The target is ribonuclease T1 from Glomerellales: MHLGAAIIAALSLTGYAFPRQRPGYVRMLPRANDTEISCGQTEYTLTEVRSAADAACQHVEDGTTAGSSSYPHTYRNQEGFDFNGVEGPFVEFPMKTSGVYKGGKPGADRVIINEKCVLAGQITHTGANGNAFVGCEGTS

The starting antibody Fv, numbered sequentially along each chain, is: VH: QVQLVQSGGGLVKPGGSLRLSCAASGFTFSSPWMSWIRQAPGKGLEWVSDIDSERGITEYADFVKGRLTISRDNVKNSMYLHMNSLRVEDTAVYYCARININSVVWGQGTLVTVSA VL: EIVMTQSPGTLSLSPGETATLSCRASQMDKNGYAAWYQQRRGQAPRLLIYGNSSRATDTPDRFRGSGSGTDFILTISRLEPEDFAVYYCQYRGSKTATFGQGTKLEIK

Structure prediction before any mutation:
């Protein structure tokens, strides 16, 4: 009863609705299980997705970009993704299996977060026309 | 230090053409969004056009009606506004701007005067 | 076409008072948000607020943005002499970035 119930009754500061718990960290949506997602033929673990999203969030909060790149930067959602109801404004940041993007060629794959560091989804140029995006597995 | 330097304005007759230039320094031109925004003398700001410098996606205000065309040259680190079929109501100071998430960098403005 | 309508057109107040400026977008864009700009006489505009309510770099905390959907408000508390300027809202959506017509904040 005693300590556990009191902690629950203390409004669980770590479980408080909608506040970010740590600067530079992204809230994961409830569907984020220990599954891989595919962008074209490239598969990403949840750890890789989260690491890219956290880096993007840190850059947004710091007002910086990775190396001499322009990433992260605004993604206006011209393609019209639903992002499971996550609202913008959004930013895009390269996502890579080789590690967190630090500059250089961005590749085809992006993680999308909003300005409040909520993960919205993953999108890719792979399989899209020209410079357009399509959703990676699980992003519509 | 990020700077936008504009050129190419001047006086033209109705129906005439101009090309405005916006040269960027202090960053790669692959910044995500660049804009043309105009302000007629004594009037408010009016959005003209946007370009995604990386993907080349363009958006235009409805009043443009194909008369004004935005383009970019990432090699020259420059953006352009190609102006055709100009009207007296197009008289304004034209600003280029670099749009980031939390900041906007403005060019110095270029006056375009359309007069008979 | 999305039109931004600002009100009032002119607002006359004294230093120390609170100004309330409003904007309405004619249509909702699910990706859309308001940005607010200040333009002092003879200067280029300056971004104050983005993402409806987030302050841009170097924006004093007396400037507060609020609202969502199609209705947006800029509140300026404890007006300073330098705050008497023209203010523009901009609706930034997936395919649009239209400005309101402006609100002139003038000293009474």
């Amino acid at each position: 009863m005693h300590l556990g119930a009191a902690i629950i009754a203390a409004l669980s500061l770590t479980g408080y609705a909608f506040p970010r718990q740590r600067p530079g960290y992204v809230r994961m949506l409830p569907r984020a299980n220990d599954t891989e997602i595919s962008c074209g033929q490239t598969e990403y673990t949840l750890t890789e997705v989260r690491s890219a999203a956290d880096a993007a969030c840190q850059h947004v909060e710091d007002g910086t970009t990775a190396g001499s790149s322009s990433y992260p930067h605004t993604y206006r959602n011209q393609e019209g993704f639903d992002f499971n109801g996550v609202e913008g404004p959004f930013v895009e940041f390269p996502m890579k299996t080789s590690g967190v993007y630090k500059g250089g060629k961005p590749g085809a794959d992006r993680v999308i977060i909003n300005e409040k560091c909520v993960l919205a989804g993953q999108i890719t140029h792979t399989g899209a026309n020209g410079n357009a995006f399509v959703g990676c597995e699980g992003t519509s | 230090q990020v700077q936008l330097v504009q050129s190419g304005g001047g006086l033209v007759k109705p129906g005439g053409s101009l090309r405005l230039s916006c040269a960027a320094s202090g960053f790669t031109f692959s910044s995500p969004w660049m804009s043309w925004i105009r302000q007629a003398p004594g009037k408010g700001l009016e959005w003209v056009s946007d370009i995604d410098s990386e993907r080349g996606i363009t958006e235009y205000a409805d009043f443009v009606k194909g008369r004004l065309t935005i383009s970019r040259d990432n090699v020259k680190n420059s953006m352009y506004l190609h102006m055709n079929s100009l009207r007296v109501e197009d008289t304004a100071v034209y600003y280029c701007a670099r749009i980031n998430i939390n900041s906007v960098v403005w060019g110095q403005g270029t006056l375009v005067t359309v007069s008979a | 076409e999305i039109v931004m309508t600002q009100s009032p057109g002119t607002l006359s107040l004294s230093p120390g008072e609170t100004a309330t400026l409003s904007c309405r977008a004619s249509q909702m864009d699910k990706n859309g948000y308001a940005a607010w700009y200040q333009q002092r006489r003879g200067q280029a505009p300056r971004l104050l607020i983005y993402g409806n309510s987030s302050r841009a770099t170097d924006t004093p905390d007396r400037f507060r943005g609020s609202g969502s959907g199609t209705d947006f408000i800029l509140t300026i508390s404890r007006l300073e002499p330098e705050d008497f300027a023209v203010y523009y809202c901009q609706y930034r959506g997936s395919k649009t970035a239209t400005f309101g017509q402006g609100t002139k904040l003038e000293i009474k």

All structures and binding outcomes here are computed, and none has been measured.

What happens when light-chain Ser94, which grazes target Arg76, Asn77 and Gln78 from CDR-L3, changes to Arg? Predicted binding stays about level, and the substitution is dropped. Arginine lies against target Asn77, Gln78 and Gly80, while light-chain Lys30 trades a hydrogen bond to Gly80 for a salt bridge with target Asp82. The site seems to have room for a long side chain.

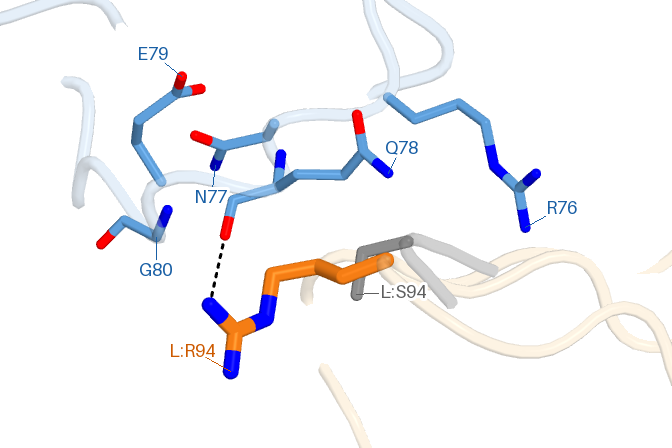
Light-chain Ser94 to Arg near target Arg76 to Gly80, with the old side chain gray, the new one orange and the target blue. In every panel, a dashed line is a polar contact in that particular model; some don't hold up in repeat predictions, and the text doesn't count them.

What about taking that same lightly engaged light-chain Ser94 to Gln? The result is a predicted gain, and this becomes the parent sequence. Glutamine rests on target Asn77 and hydrogen-bonds to its backbone, which probably suits a neutral amide. Light-chain Lys30 also bonds to target Asn77 and Asp82, though light-chain Asn31 loses its bond to Asn77.

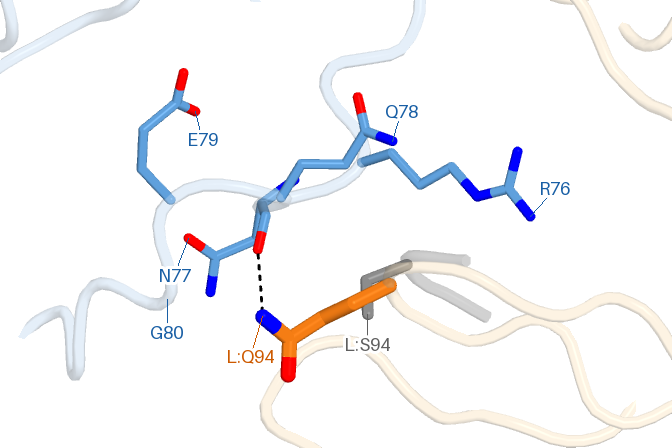
Light-chain Ser94 to Gln beside target Arg76, Asn77 and Gln78.

How do heavy-chain Ser53 to Asp, heavy-chain Asn100 to Trp and light-chain Gln94 to Ser fare together? Ser53 has no lasting contact, Asn100 in CDR-H3 brushes target Thr74, and Gln94 holds target Asn77. They bring a predicted gain, and all are carried forward. Trp100 covers target Gly63 and Thr65 and hydrogen-bonds to the Pro72 backbone, while neighboring heavy-chain Ile101 settles against target Pro72 and His73. Asp53 stays unengaged, and Ser94 leans on target Gln78. The broad indole ring is a plausible cause, but this round cannot separate the substitutions.

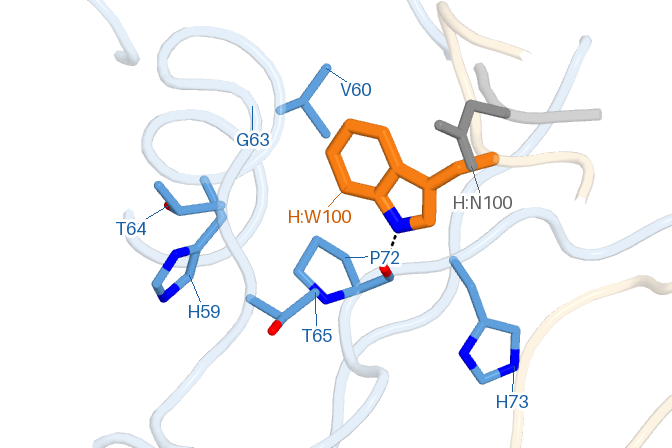
Heavy-chain Asn100 to Trp among target Gly63, Thr65, Pro72 and His73.

What follows from heavy-chain Ser31 to Pro, with light-chain Tyr33 to Phe and Tyr50 to Met? Ser31 hydrogen-bonds to target Ser70, Tyr33 bonds to the target's Gly88 backbone and lies over Gly88 and Pro89, and the framework residue Tyr50 rests on target Glu115. The predicted loss is large. Pro31 disengages, Phe33 keeps only Pro89, and Met50 hardly reaches Glu115. Removing hydroxyls and an aromatic face probably costs both polar bonding and fit.

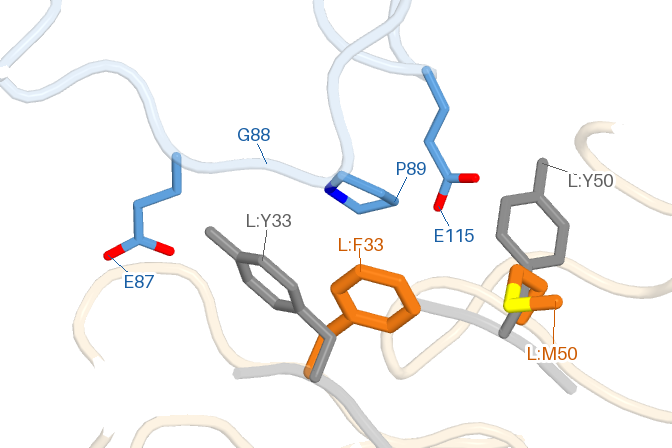
Light-chain Tyr33 to Phe and Tyr50 to Met near target Gly88, Pro89 and Glu115.

Suppose heavy-chain Asp50 goes to Glu, heavy-chain Trp100 to Leu and light-chain Gly93 to Phe? Asp50 forms a salt bridge with target Arg76, the Gly93 backbone bonds to that same arginine, and Trp100 spans target Gly63, Thr65 and Pro72. A large predicted loss follows. No reliable bound arrangement emerges, so there are no new contacts to explain it.

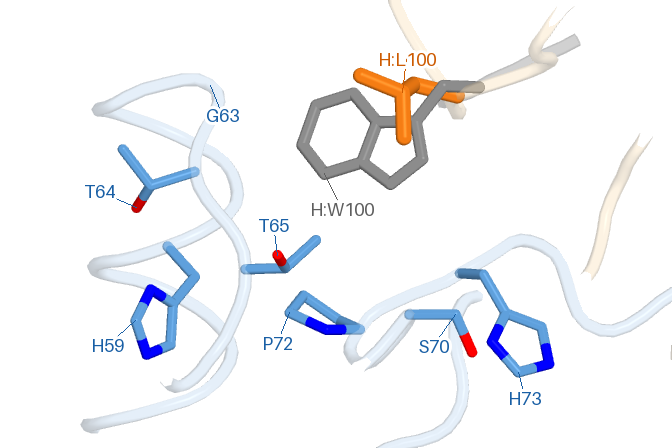
Heavy-chain Trp100 to Leu near target Gly63, Thr65 and Pro72.

What does heavy-chain Trp100 to Leu do alone, at that Gly63, Thr65 and Pro72 patch of the target? Again the predicted loss is large. Leucine only skims target Thr74, and light-chain Tyr33 lets go of target Gly88. Hydrophobicity alone seems insufficient: leucine, like the original asparagine, lacks the wide ring that covers this patch while donating a hydrogen bond.

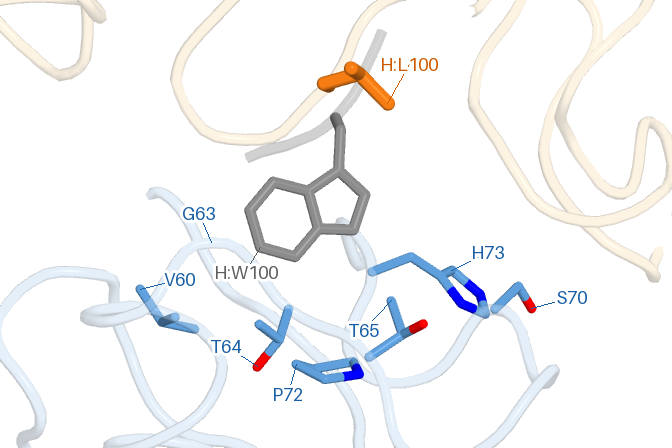
Heavy-chain Trp100 to Leu beside target Gly63, Thr65, Pro72 and His73.

How does the design respond to heavy-chain Ser31 to Thr, with light-chain Asn31 to Ser and Gly93 to Lys? The old residues hydrogen-bond to target Ser70, Asn77 and Arg76, respectively. It suffers a large predicted loss. Thr31 and Lys93 find no stable partner, the shorter light-chain Ser31 scarcely reaches Asn77, and heavy-chain Trp100 loses target Gly63 and Pro72. Lysine may be too bulky or too positive beside Arg76, but any of the substitutions could contribute.

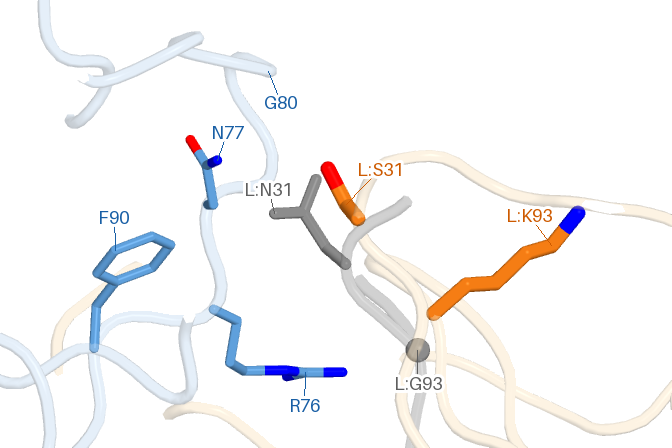
Light-chain Asn31 to Ser and Gly93 to Lys near target Arg76 and Asn77.

What comes of heavy-chain Ile57 to Gln, with light-chain Gly93 to Trp and Thr96 to Trp? Ile57 in CDR-H2 sits against target Gln78, while Gly93 and Thr96 bond to target Arg76 through their backbones. The combination gives a predicted loss. Gln57 gains a hydrogen bond to Gln78, but neither tryptophan engages, and light-chain Arg92 comes close to the like-charged Arg76. Bulky rings may distort the loop that cradles the target's arginine.

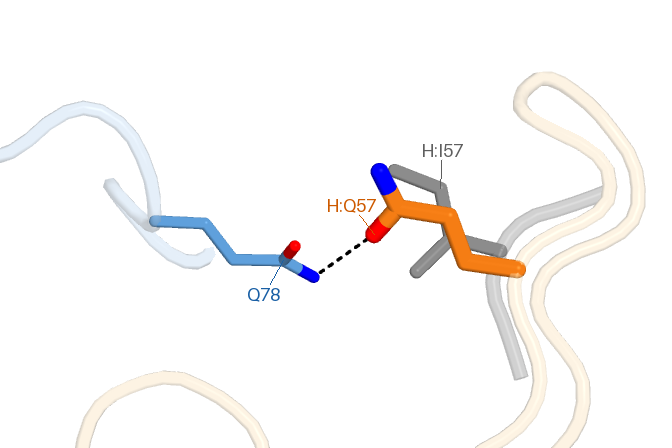
Heavy-chain Ile57 to Gln beside target Gln78.

And heavy-chain Asp50 to Glu, with light-chain Tyr33 to Gln and Thr96 to Asp? Asp50 and Thr96 hold target Arg76, and Tyr33 engages target Gly88 and Pro89. Here the model gives a large predicted loss. Yet each replacement keeps its predecessor's interactions, so the contacts explain little. Light-chain Arg92 again approaches target Arg76, and repulsion may play a part.

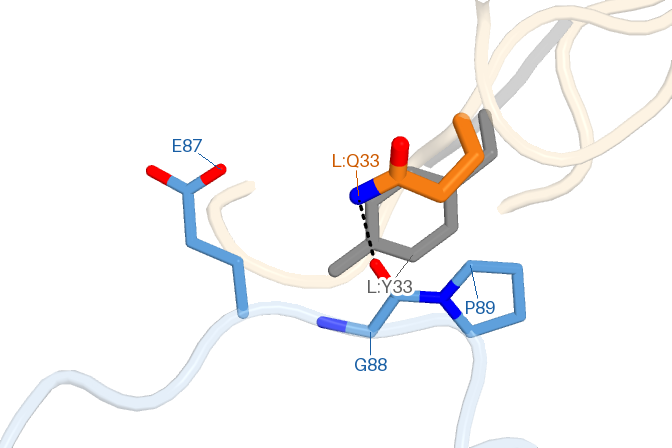
Light-chain Tyr33 to Gln near target Glu87, Gly88 and Pro89.

What is the effect of heavy-chain Ser31 to Asn alone, where the CDR-H1 serine hydrogen-bonds to target Ser70? It is a predicted loss. Asparagine makes only glancing contact, heavy-chain Trp100 loses target Gly63 and Pro72, and heavy-chain Ile101 also leaves Pro72. Proline and threonine missed the Ser70 bond too, suggesting that serine's small size and hydroxyl help seat the heavy chain.

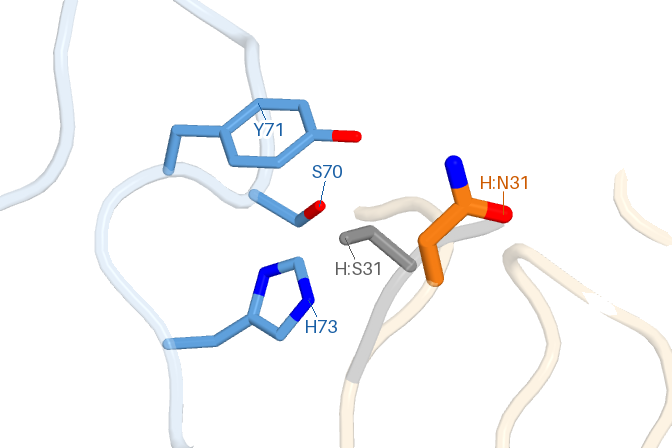
Heavy-chain Ser31 to Asn near target Ser70, Tyr71 and His73.

What do light-chain Ser53 to Arg and Ala97 to Ser bring? Ser53 in CDR-L2 just brushes target Lys116, as Ala97 in CDR-L3 does target Arg76. The pair yields a predicted gain and joins the parent sequence. Neither new residue holds the target steadily, so any benefit is probably indirect. Heavy-chain Pro32 and Glu54 engage target His73, and light-chain Ser94 takes over from Thr96 in bonding to target Arg76 through the backbone.

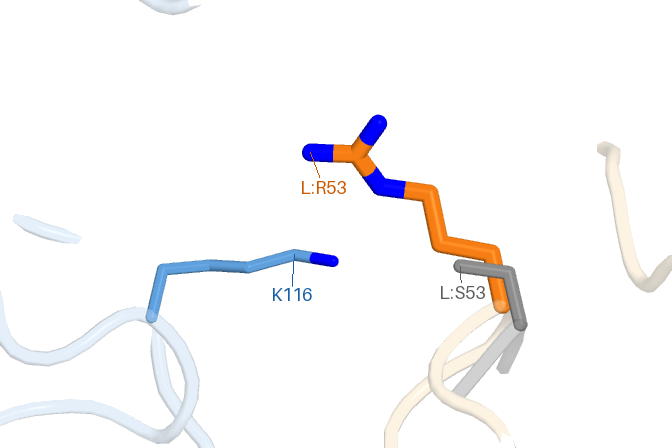
Light-chain Ser53 to Arg near target Lys116.

Where do heavy-chain Trp33 to Phe and light-chain Ser54 to Thr lead? Trp33 lies against target Thr74 and Arg76, and Ser54 hydrogen-bonds to target Glu115. They lead to a large predicted loss. Thr54 keeps its bond and adds packing, but Phe33 no longer reaches Thr74. Heavy-chain Asp52 and Arg55 lose their bonds to target Gln78, and light-chain Ser94 its bond to Arg76. The smaller ring is the likelier cause, though it is not tested alone.

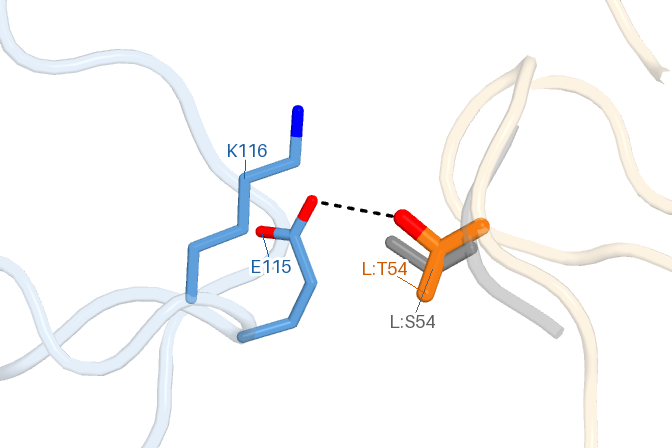
Light-chain Ser54 to Thr beside target Glu115 and Lys116.

What if light-chain Ser94, now bonded through its backbone to target Arg76, changes to Asp? This produces a large predicted loss. Aspartate touches target Arg76 and Gln78 without that bond or a salt bridge, and heavy-chain Asp52 releases Gln78. A negative charge may sit poorly on a target loop that also carries Glu79.

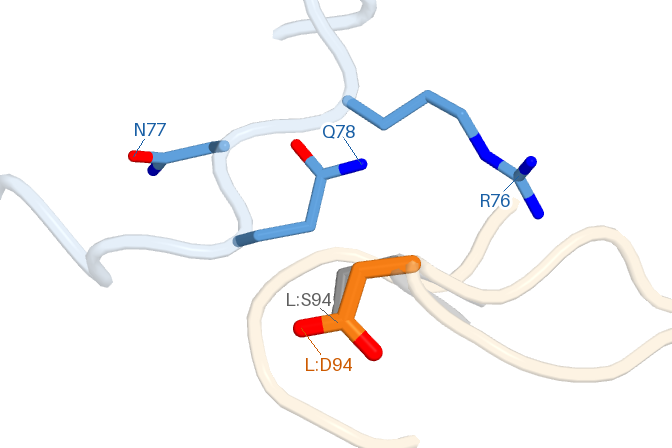
Light-chain Ser94 to Asp near target Arg76, Asn77 and Gln78.

How does light-chain Ser94 to Asp behave alongside light-chain Lys95 to Ile? Ser94 bonds to target Arg76, which Lys95 only grazes. The predicted loss remains large. Ile95 is just as peripheral, the Asp94 backbone bonds to target Gln78 instead, and heavy-chain Asp52 again loses Gln78. Light-chain Tyr33 also slips off target Gly88. Aspartate is the common factor with the previous round.

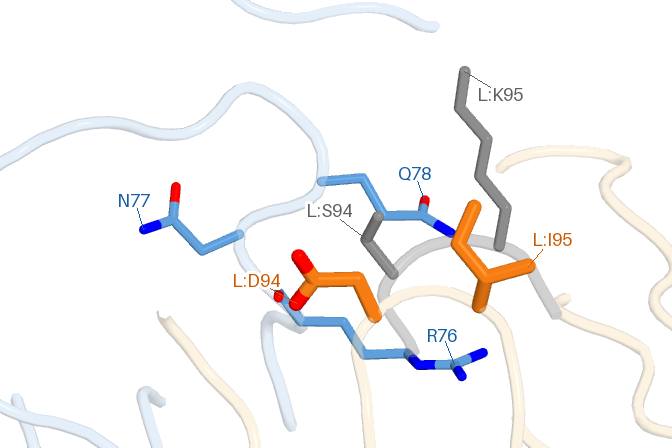
Light-chain Ser94 to Asp and Lys95 to Ile near target Arg76, Asn77 and Gln78.

What results from heavy-chain Ser30 to Ile with light-chain Ser94 to Arg? Ser30 skims target Thr65 and Ser70, and Ser94 bonds to target Arg76. Predicted binding is essentially unchanged, so the parent sequence stands. Ile30 stays at the margin by Ser70, and Arg94 gives up the Arg76 bond to rest on target Asn77 and Gln78. That lost bond alone therefore seems not to explain aspartate's outcome, which makes charge a likelier reason.

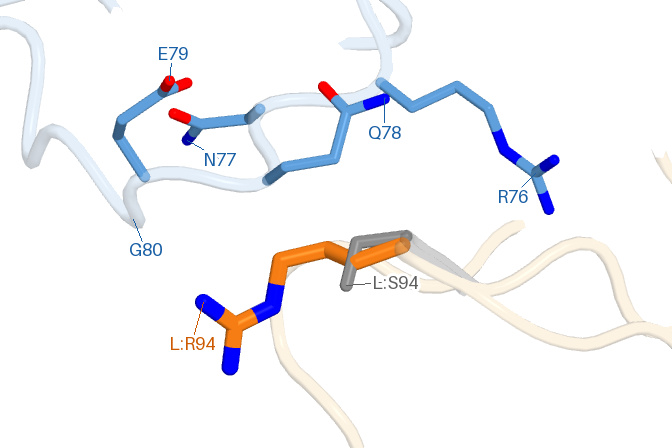
Light-chain Ser94 to Arg beside target Arg76 to Gly80.

The best design comes from round 11 and carries heavy-chain Asp53 and Trp100 with light-chain Arg53 and Ser97. It shows a large predicted gain over the start, with a confidently modelled interface: VH: QVQLVQSGGGLVKPGGSLRLSCAASGFTFSSPWMSWIRQAPGKGLEWVSDIDDERGITEYADFVKGRLTISRDNVKNSMYLHMNSLRVEDTAVYYCARIWINSVVWGQGTLVTVSA VL: EIVMTQSPGTLSLSPGETATLSCRASQMDKNGYAAWYQQRRGQAPRLLIYGNRSRATDTPDRFRGSGSGTDFILTISRLEPEDFAVYYCQYRGSKTSTFGQGTKLEIK

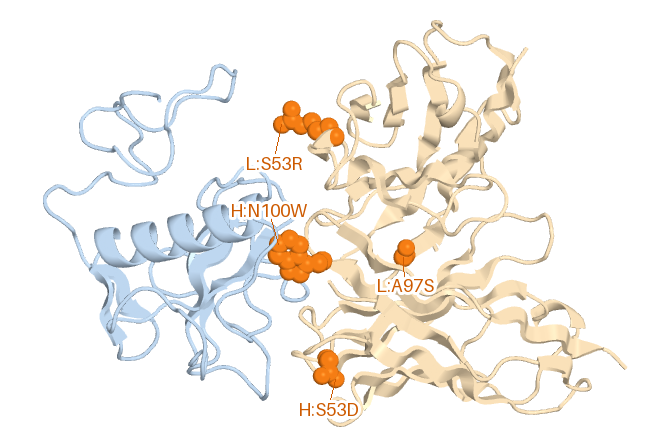
The final complex, with the target pale blue, the binder pale orange and side chains that differ from the start as orange spheres.

So what does this target want? The predictions favor tryptophan at heavy-chain 100, covering target Gly63 and Thr65 and bonding to Pro72, with hydrophobic Ile101 beside it and a small serine at heavy-chain 31. They favor surrounding target Arg76 with heavy-chain Trp33, acidic heavy-chain Asp50 and the backbones of light-chain Gly93 and Ser94. Heavy-chain Asp52, Glu54 and Arg55 supply polar and charged partners for target Tyr71, His73, Gln78, Glu79 and Arg110. In the light chain, Lys30 pairs with target Asp82, Asn31 with Asn77, Ser54 with Glu115, and the aromatic Tyr33 and Tyr50 cover Pro89.

The predictions argue most directly against leucine at heavy-chain 100, asparagine at heavy-chain 31 and aspartate at light-chain 94, where serine, glutamine and arginine are tolerated. With less certainty, since these come only in combinations, they also discourage bulk at light-chain 93, a longer acid at heavy-chain 50, and trimming the aromatic residue at position 33 of either chain.